# Side-chain replacements in a minibinder against 5-hydroxyisourate hydrolase

The target was 5-hydroxyisourate hydrolase from Pteriomorphia.

Target sequence: MRNMHLTYMVITILISQTTCFLVWPFNGLNLTPTPQPEITMSGGNVVPPLTTHVLDTARGIPGGGINMVLMIQTSNGEFREIERGTTTTDGRGGFLSSSSLQAGAVYKLFFDTDCYFKNIGVKGFYPYVEVVFRIEDPSQHYHVPLLLSPYGYSTYRGS

Starting binder sequence: SVDAVLRMSDAQAERAISAYQRRAEADRGGDREYLLALTAEARKILRASGNRQGIRLLLQEAQDTLQ

The two are predicted to dock like this:
Amino acid sequence: MRNMHLTYMVITILISQTTCFLVWPFNGLNLTPTPQPEITMSGGNVVPPLTTHVLDTARGIPGGGINMVLMIQTSNGEFREIERGTTTTDGRGGFLSSSSLQAGAVYKLFFDTDCYFKNIGVKGFYPYVEVVFRIEDPSQHYHVPLLLSPYGYSTYRGS
Amino acid sequence: SVDAVLRMSDAQAERAISAYQRRAEADRGGDREYLLALTAEARKILRASGNRQGIRLLLQEAQDTLQ
């Protein structure tokens, strides 16, 4: 009796993790993305040049624990991964804390929203969300938020 | 503080959201559309469920953006 309860819990955890490994990065067959140290905003001294905030507008809560990939467009039009992150429990993320944005470069920010909704038992329409943007002035701060619901999203340029 | 929203009546919360909307409409920077979207979503939450935590979330983001 006790061993069956523990076995069920272990199987449930493994199945959940398996379903979240499938699409990172989306443009290639990766069986398992390598986790990176989380780069999150703290209440500290330095604000990263690029920040995001995921707002789960359907539930009225932050979108915490969302895996992200920041990419840069290369000369052939492909996107190359440069940094990974995960939103904090407050739904926040930051990128390029120890480097800088490139003037005129095109970036793409990938959000694993399917994993987020699966983890809360909600069926979403989008298998992921990507936001593509160009940085003209790398000396400015850029905030690229995601207002997210299961069947819709919006994004904006903030400061 | 935006935390005051947690204890507001519906009428008070509507006025607080409208105050943020007016600040958004006056914004001369690049944040106007984002600020308007945040206030519109907060008003939608107020009129549907009244979820004060959701309204606080959105107004706090608006306040942080204005600063």
């Amino acid at each position: 009796m006790r061993n069956m309860h523990l076995t069920y819990m272990v199987i449930t955890i493994l199945i959940s993790q398996t379903t979240c490994f499938l699409v990172w990065p989306f443009n290639g067959l990766n069986l398992t993305p390598t986790p990176q140290p989380e780069i999150t905003m703290s209440g500290g001294n330095v604000v990263p040049p690029l920040t995001t905030h995921v707002l789960d507008t359907a539930r009225g809560i932050p979108g915490g624990g969302i895996n992200m990939v920041l990419m840069i467009q290369t000369s052939n039009g492909e996107f190359r991964e440069i940094e990974r992150g995960t939103t904090t429990t407050d739904g926040r993320g930051g990128f390029l804390s120890s480097s800088s944005l490139q003037a005129g470069a095109v970036y793409k920010l990938f959000f694993d929203t399917d994993c987020y909704f699966k983890n809360i038992g909600v069926k979403g329409f989008y298998p992921y969300v990507e936001v593509v943007f160009r940085i003209e002035d790398p000396s400015q701060h850029y905030h690229v938020p995601l207002l997210l619901s299961p069947y819709g999203y919006s994004t904006y340029r903030g400061s | 503080s935006v935390d005051a929203v947690l204890r507001m009546s519906d009428a008070q919360a509507e006025r607080a959201i409208s105050a943020y909307q007016r600040r958004a409409e006056a914004d001369r920077g690049g944040d106007r559309e984002y600020l308007l979207a945040l206030t519109a979503e907060a008003r939608k939450i107020l009129r549907a469920s009244g979820n004060r935590q959701g309204i606080r979330l959105l107004l706090q983001e608006a306040q942080d953006t204005l600063q």

All structures and binding effects described here were computed, not measured.

1. The first mutant carried tyrosine in place of Asp27, in a binder loop, and as far as binding the target goes, it was predicted to be beneficial. Neither residue made a lasting contact with the target. Elsewhere, binder Asn51 gained a hydrogen bond to the backbone of target Thr57, while binder Asp64 lost its salt bridge to target Arg92, so any benefit was presumably indirect. This mutant became the template, the best design so far, on which the next mutant was built and against which it was judged.

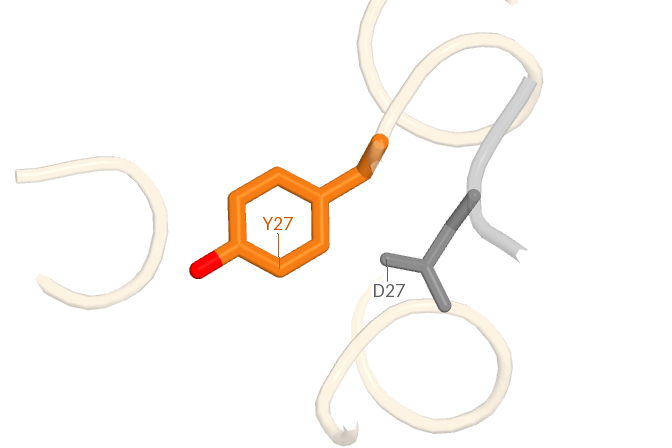
Tyrosine (orange) in place of binder Asp27 (gray), with no target residue (blue in these close-ups) near enough to draw. In every panel, a dashed line is a polar contact in that particular model; the text follows the consensus of the predictions, so the two can differ.

2. Valine in place of Ala13, in the binder's second helix, seemed to do nothing to predicted binding. Neither side chain had a steady partner on the target, so the added hydrophobic bulk probably had nothing to act on. The template kept Ala13.

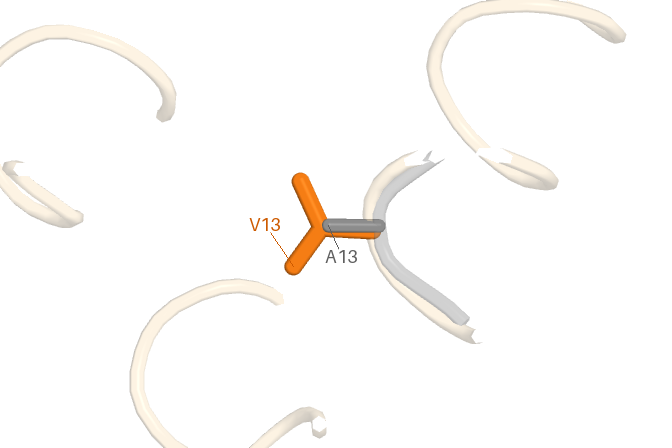
Valine in place of binder Ala13, with no target residue close enough to show.

3. According to the calculations, arginine in place of Gln53, in the binder's fourth helix, appeared to boost binding. Both residues only grazed target Arg59 and Gly60. Arginine is longer and positively charged, but it formed no new salt bridge or hydrogen bond, and the contacts left the gain unexplained. Arg53 joined Tyr27 in the template.

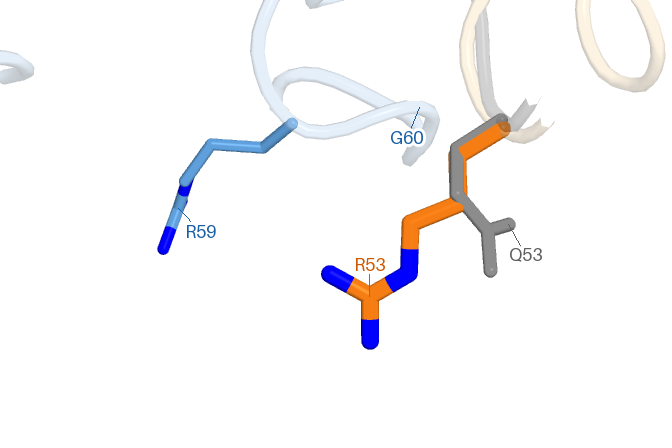
Arginine in place of binder Gln53, beside target Arg59 and Gly60.

4. For asparagine in place of Leu57, in the binder's fourth helix, the model expected binding to fall sharply. Leucine had nestled against target Leu55, Gly60 and Ile61, whereas asparagine only brushed those residues and Pro62. Farther off, binder Glu41 lost its hydrogen bonds to target Ser154 and Tyr156. A polar amide is costly to take out of water without a bonding partner, and it probably made a poor cover for this nonpolar patch. Leu57 stayed.

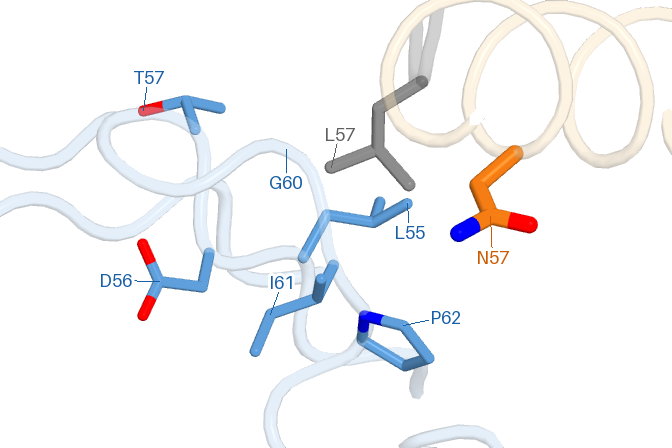
Asparagine in place of binder Leu57, with target residues including Leu55, Gly60, Ile61 and Pro62.

5. Benchmarked against the template, the mutant with leucine in place of Glu41, in the binder's third helix, ranked far lower for predicted binding. Glutamate had rested against target Leu147 and Tyr156 and hydrogen-bonded to Ser154 and Tyr156. Leucine kept only the Leu147 contact, and a new contact between binder Leu38 and that same residue did not compensate. The site seemed to need glutamate's polar tip as well as its carbon stem, and the template kept Glu41.

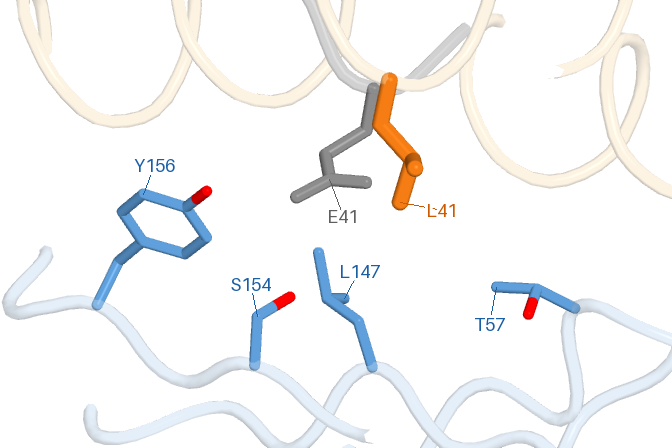
Leucine in place of binder Glu41, among target Thr57, Leu147, Ser154 and Tyr156.

6. Here is what serine in place of Gly54, in the fourth helix, did to this binder: it left predicted affinity about the same. Glycine had lain lightly against target Thr57 and Gly60, and serine hydrogen-bonded to their backbones. Nearby packing increased too, but binder Glu41 lost its hydrogen bonds to target Ser154 and Tyr156. Gains in one place may have cancelled losses in another. The replacement was not carried forward.

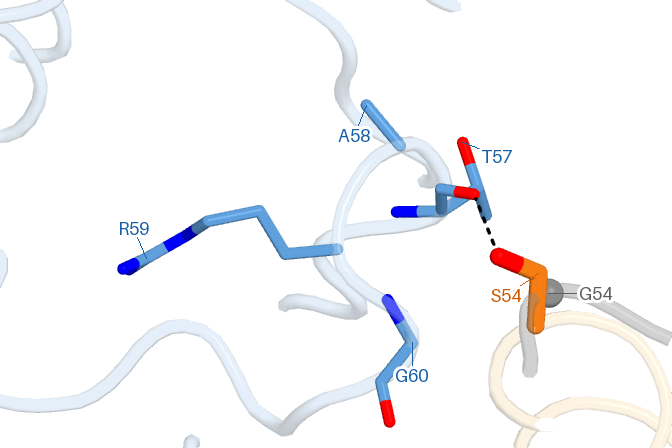
Serine in place of binder Gly54, alongside the target stretch from Thr57 to Gly60.

7. In terms of binding the target, methionine in place of Asn51, in a binder loop, was predicted to be highly detrimental. The asparagine had hydrogen-bonded to the backbone of target Thr57 and Ala58, whereas methionine leaned on target Arg59. Binder Leu58 also lost its contact with target Thr57. An amide suits the exposed backbone of a loop, and methionine's largely nonpolar side chain probably could not anchor that loop in the same way. Asn51 was retained.

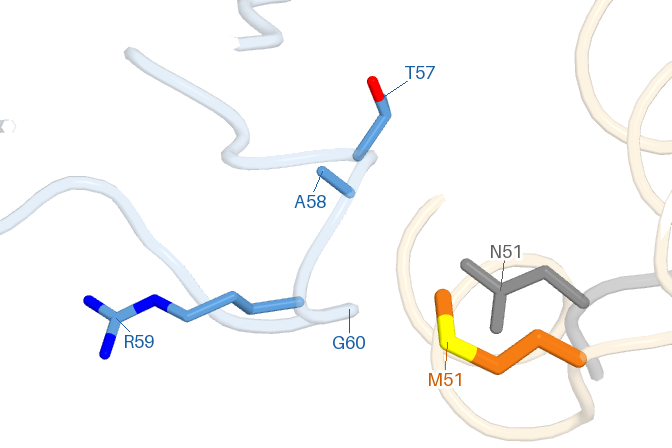
Methionine in place of binder Asn51, with target Thr57, Ala58, Arg59 and Gly60.

8. Glutamate in place of Arg53, in the binder's fourth helix, seemed to hurt modelled binding. The glancing contact with target Arg59 and Gly60 persisted, although binder Glu41 stopped pressing against target Tyr156. An acid near the target's arginine might have looked attractive, yet no salt bridge formed. Arginine had now outranked both a neutral and a negative side chain here, for reasons the local contacts did not reveal, and it remained in the template.

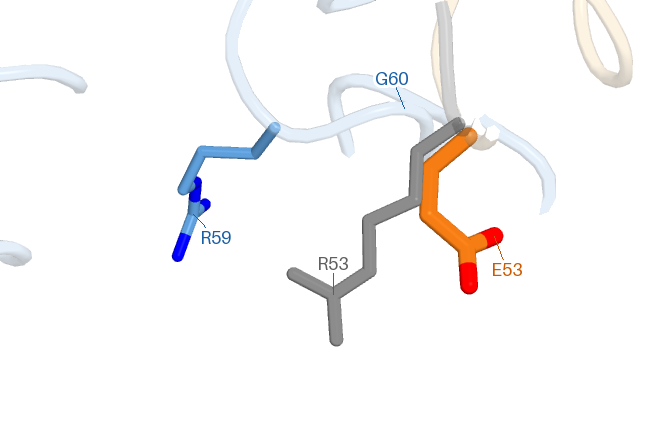
Glutamate in place of binder Arg53, next to target Arg59 and Gly60.

9. In the calculations, lysine in place of Leu57, in the binder's fourth helix, appeared to compromise binding severely. The mutant could not be placed reliably on the target, so its contacts were unknown. Leucine had covered target Leu55, Gly60 and Ile61, and a reasonable inference is that a charged group was unwelcome on this hydrophobic surface, much as the polar asparagine had been. The template was unchanged.

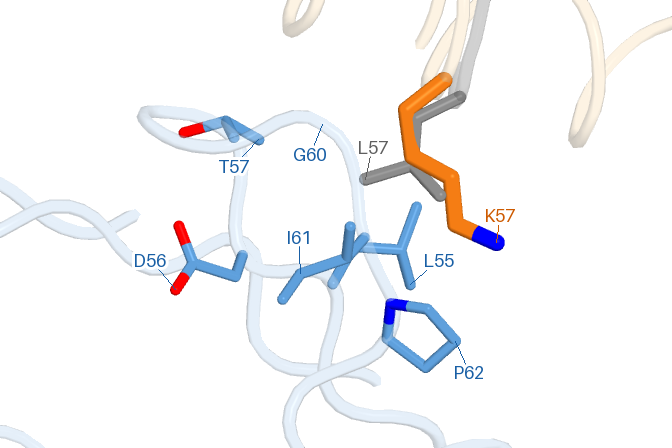
Lysine in place of binder Leu57, drawn with target residues including Leu55, Gly60 and Ile61.

10. With phenylalanine in place of Glu41, in the binder's third helix, binding was expected to drop steeply. The ring lay against target Thr57 and Leu147 but could not reproduce glutamate's hydrogen bonds to Ser154 and Tyr156, and binder Leu58 lost touch with target Thr57. Together with the leucine mutant, this suggested that hydrophobic contact was no substitute for polar bonding at this position. Glu41 stayed.

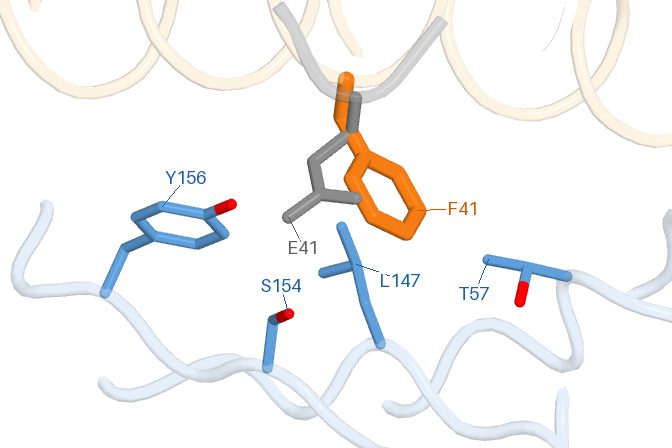
Phenylalanine in place of binder Glu41, with target Thr57, Leu147, Ser154 and Tyr156.

11. Compared with the template, the mutant with arginine in place of Ala19, in the binder's second helix, ranked about equally for predicted binding. Neither residue engaged the target consistently. As at binder position 13, a change away from the interface seemed to matter little, even though this one added a charge. It was not kept.

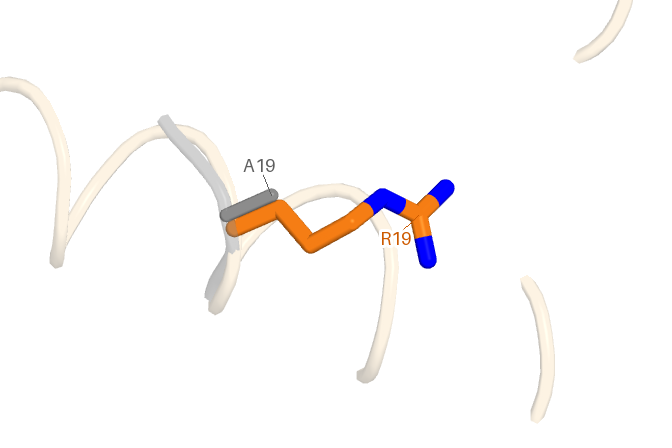
Arginine in place of binder Ala19, with no target residue within drawing range.

12. Threonine in place of Tyr34, in the third helix, had this effect on the binder: it lowered predicted affinity. Tyrosine had spread across target His143, Pro145, Tyr156 and Gly158, while threonine reached only Tyr156. Binder Asp31 also let go of target Ser159, and binder Glu41 lost its hydrogen bond to target Tyr156. A new bond from binder Lys44 to target Ser154 did not make up the difference. Threonine was probably too short to span this surface, and Tyr34 was retained.

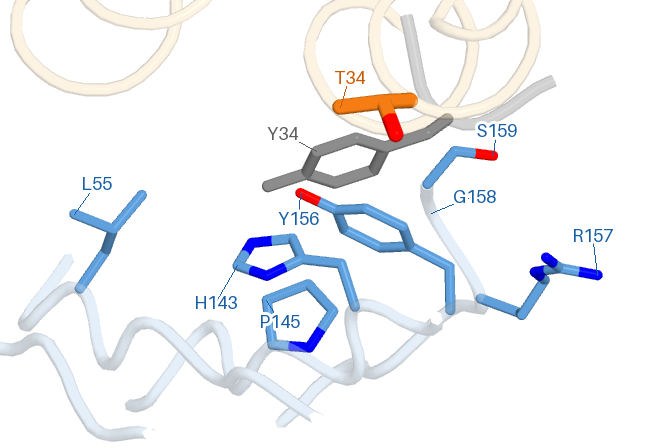
Threonine in place of binder Tyr34, with target residues including His143, Pro145, Tyr156, Gly158 and Ser159.

13. As far as binding goes, phenylalanine in place of Tyr34, in the same binder helix, was computed to be detrimental. Its ring met the same target residues as tyrosine's: His143, Pro145, Tyr156 and Gly158. The side chains differ only by a hydroxyl, so that group seemed to contribute something, although the contacts did not show what. The template kept its tyrosine.

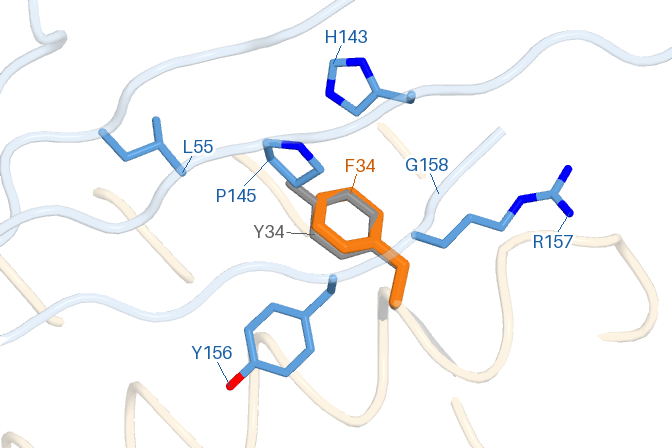
Phenylalanine in place of binder Tyr34, near target residues including His143, Pro145, Tyr156 and Gly158.

14. Glycine in place of Ala37, in the binder's third helix, seemed to help predicted binding. Alanine's methyl group had pressed on target Tyr156, which glycine hardly reached. Binder Glu41 also stopped lying against that tyrosine while keeping its hydrogen bond to it. Glycine usually costs a helix some stability, but here the extra room may have let the target's ring settle more comfortably. Gly37 entered the template alongside Tyr27 and Arg53.

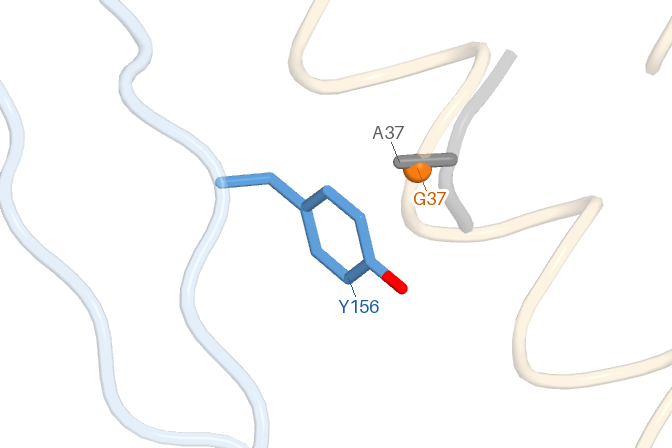
Glycine in place of binder Ala37, opposite target Tyr156.

15. By computation, asparagine in place of Ser9, in a binder loop, appeared to be neutral for binding. One small polar residue replaced another, and neither held a stable contact with the target, which probably explains the lack of effect. Ser9 stayed.

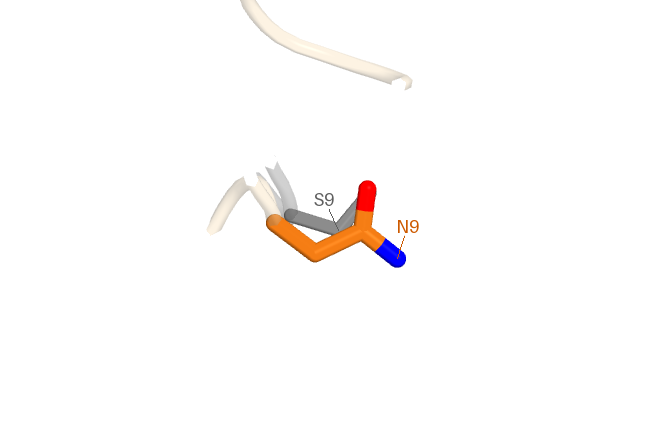
Asparagine in place of binder Ser9, with no target residue near enough to appear.

16. For histidine in place of Tyr34, in the binder's third helix, the model expected a large fall in binding. Histidine still sat against target His143 and Pro145 and formed a hydrogen bond to Tyr156, but it gave up tyrosine's packing against Tyr156 and Gly158. As with threonine, binder Asp31 lost its hold on target Ser159, and binder Glu41 its bond to target Tyr156. The smaller, more polar ring seemed unable to support these neighbouring interactions. Tyr34 remained.

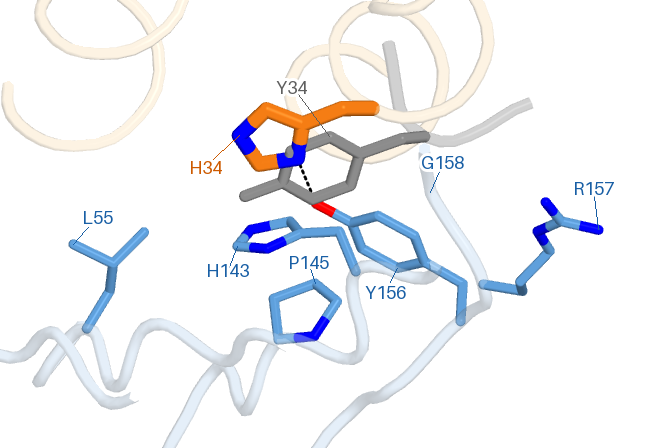
Histidine in place of binder Tyr34, among target residues including His143, Pro145, Tyr156 and Gly158.

17. Set against the template, the mutant with valine in place of Leu57, in the binder's fourth helix, ranked roughly level for predicted binding. Valine stayed in contact with target Gly60 and Ile61 but fell short of Leu55, while binder Leu38 gained a contact with target Leu147. Given the results for asparagine and lysine, hydrophobic character seemed to matter more here than exact length. With no gain predicted, the template kept Leu57.

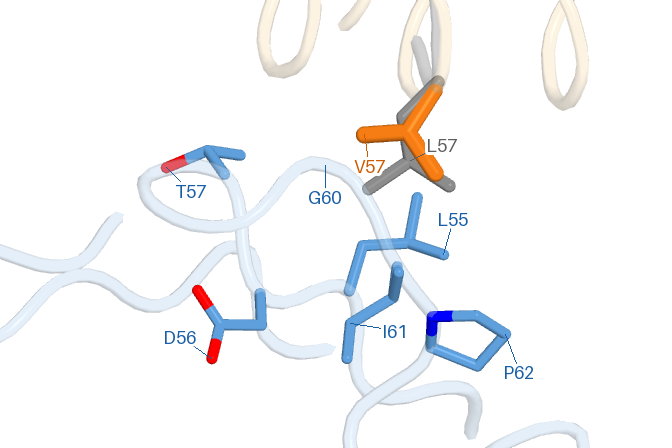
Valine in place of binder Leu57, facing target residues including Leu55, Gly60 and Ile61.

18. Here is what arginine in place of Gly54, in the fourth helix, did to the binder: it reduced computed affinity. Where glycine had only skimmed the target loop, arginine hydrogen-bonded to the backbone of Thr57 and lay along Ala58 and Gly60. Some contacts appeared elsewhere, but binder Gly30, Tyr34 and Glu41 lost theirs with target Ser159, Gly158 and Leu147, respectively. Since the small serine had been tolerated, arginine's bulk may have shifted how the binder sat. Gly54 was kept.

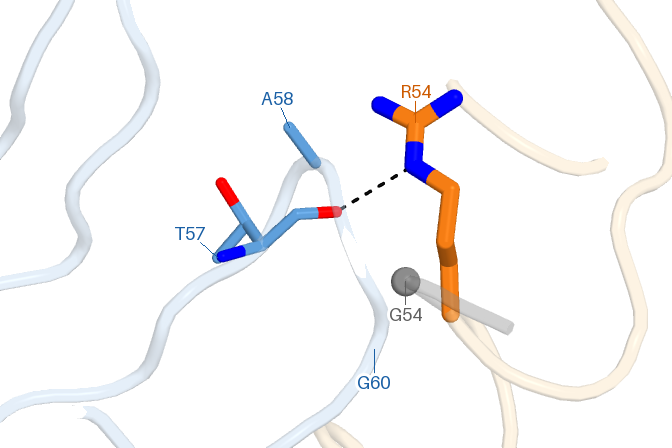
Arginine in place of binder Gly54, beside target Thr57, Ala58 and Gly60.

19. For binding to the target, isoleucine in place of Gly37, in the binder's third helix, was predicted to be strongly detrimental. Isoleucine bore directly on target Tyr156, which glycine had only grazed. Binder Glu41 regained its packing against that residue, but binder Tyr34 lost its own. The order of glycine, then alanine, then isoleucine suggested that bulk here crowded the target's ring. The replacement was not adopted.

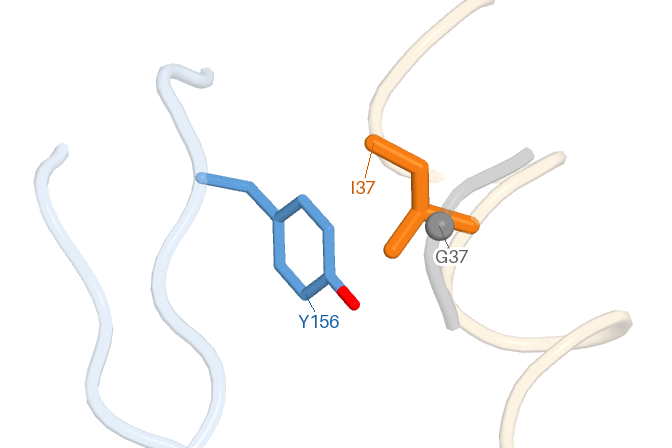
Isoleucine in place of binder Gly37, opposite target Tyr156.

The best design overall was mutant 14, which combined tyrosine in place of Asp27, glycine in place of Ala37 and arginine in place of Gln53. It ranked far above the starting binder for predicted binding, and its interface was modelled with confidence.

Final binder sequence: SVDAVLRMSDAQAERAISAYQRRAEAYRGGDREYLLGLTAEARKILRASGNRRGIRLLLQEAQDTLQ

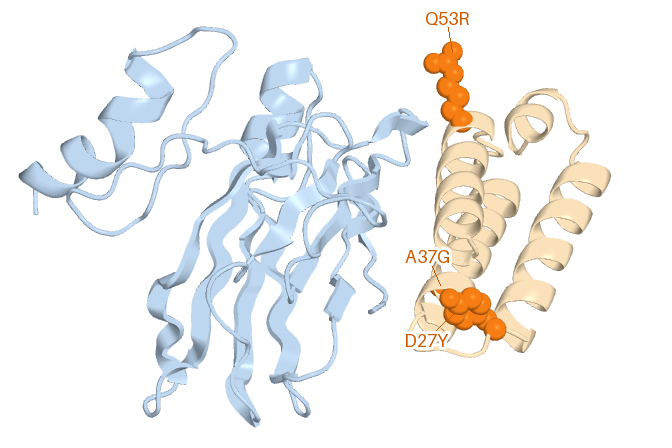
The whole final complex, with the target in pale blue, the binder in pale orange and the side chains that differ from the start as orange spheres.

Along the binder's third helix, the predictions favored tyrosine at position 34, spanning target His143, Pro145, Tyr156 and Gly158, where even phenylalanine fell short. They favored glutamate at 41, to hydrogen-bond with target Ser154 and Tyr156, and glycine at 37, apparently to leave that tyrosine room. Binder Gly30 and Asp31 held target Ser159, and binder Ile45 met target Thr57, though these positions were never varied.

In the following loop and fourth helix, the predictions favored asparagine at 51, bonded to the backbone of target Thr57 and Ala58, and a small residue such as glycine or serine at 54. Position 57 called for an aliphatic side chain, leucine or valine, over the target patch around Gly60 and Ile61. Binder Leu58 lay against target Thr57 and Leu147, and binder Glu61 paired with target His53 and Arg92, both without being tested. Tyr27 and Arg53 were also preferred in the binder, despite little or no direct contact.

The choices to avoid, by these predictions, were polar or charged side chains at binder position 57, hydrophobic ones at 41 or 51, smaller substitutes for tyrosine at 34, glutamate at 53, and bulk at 37 or 54.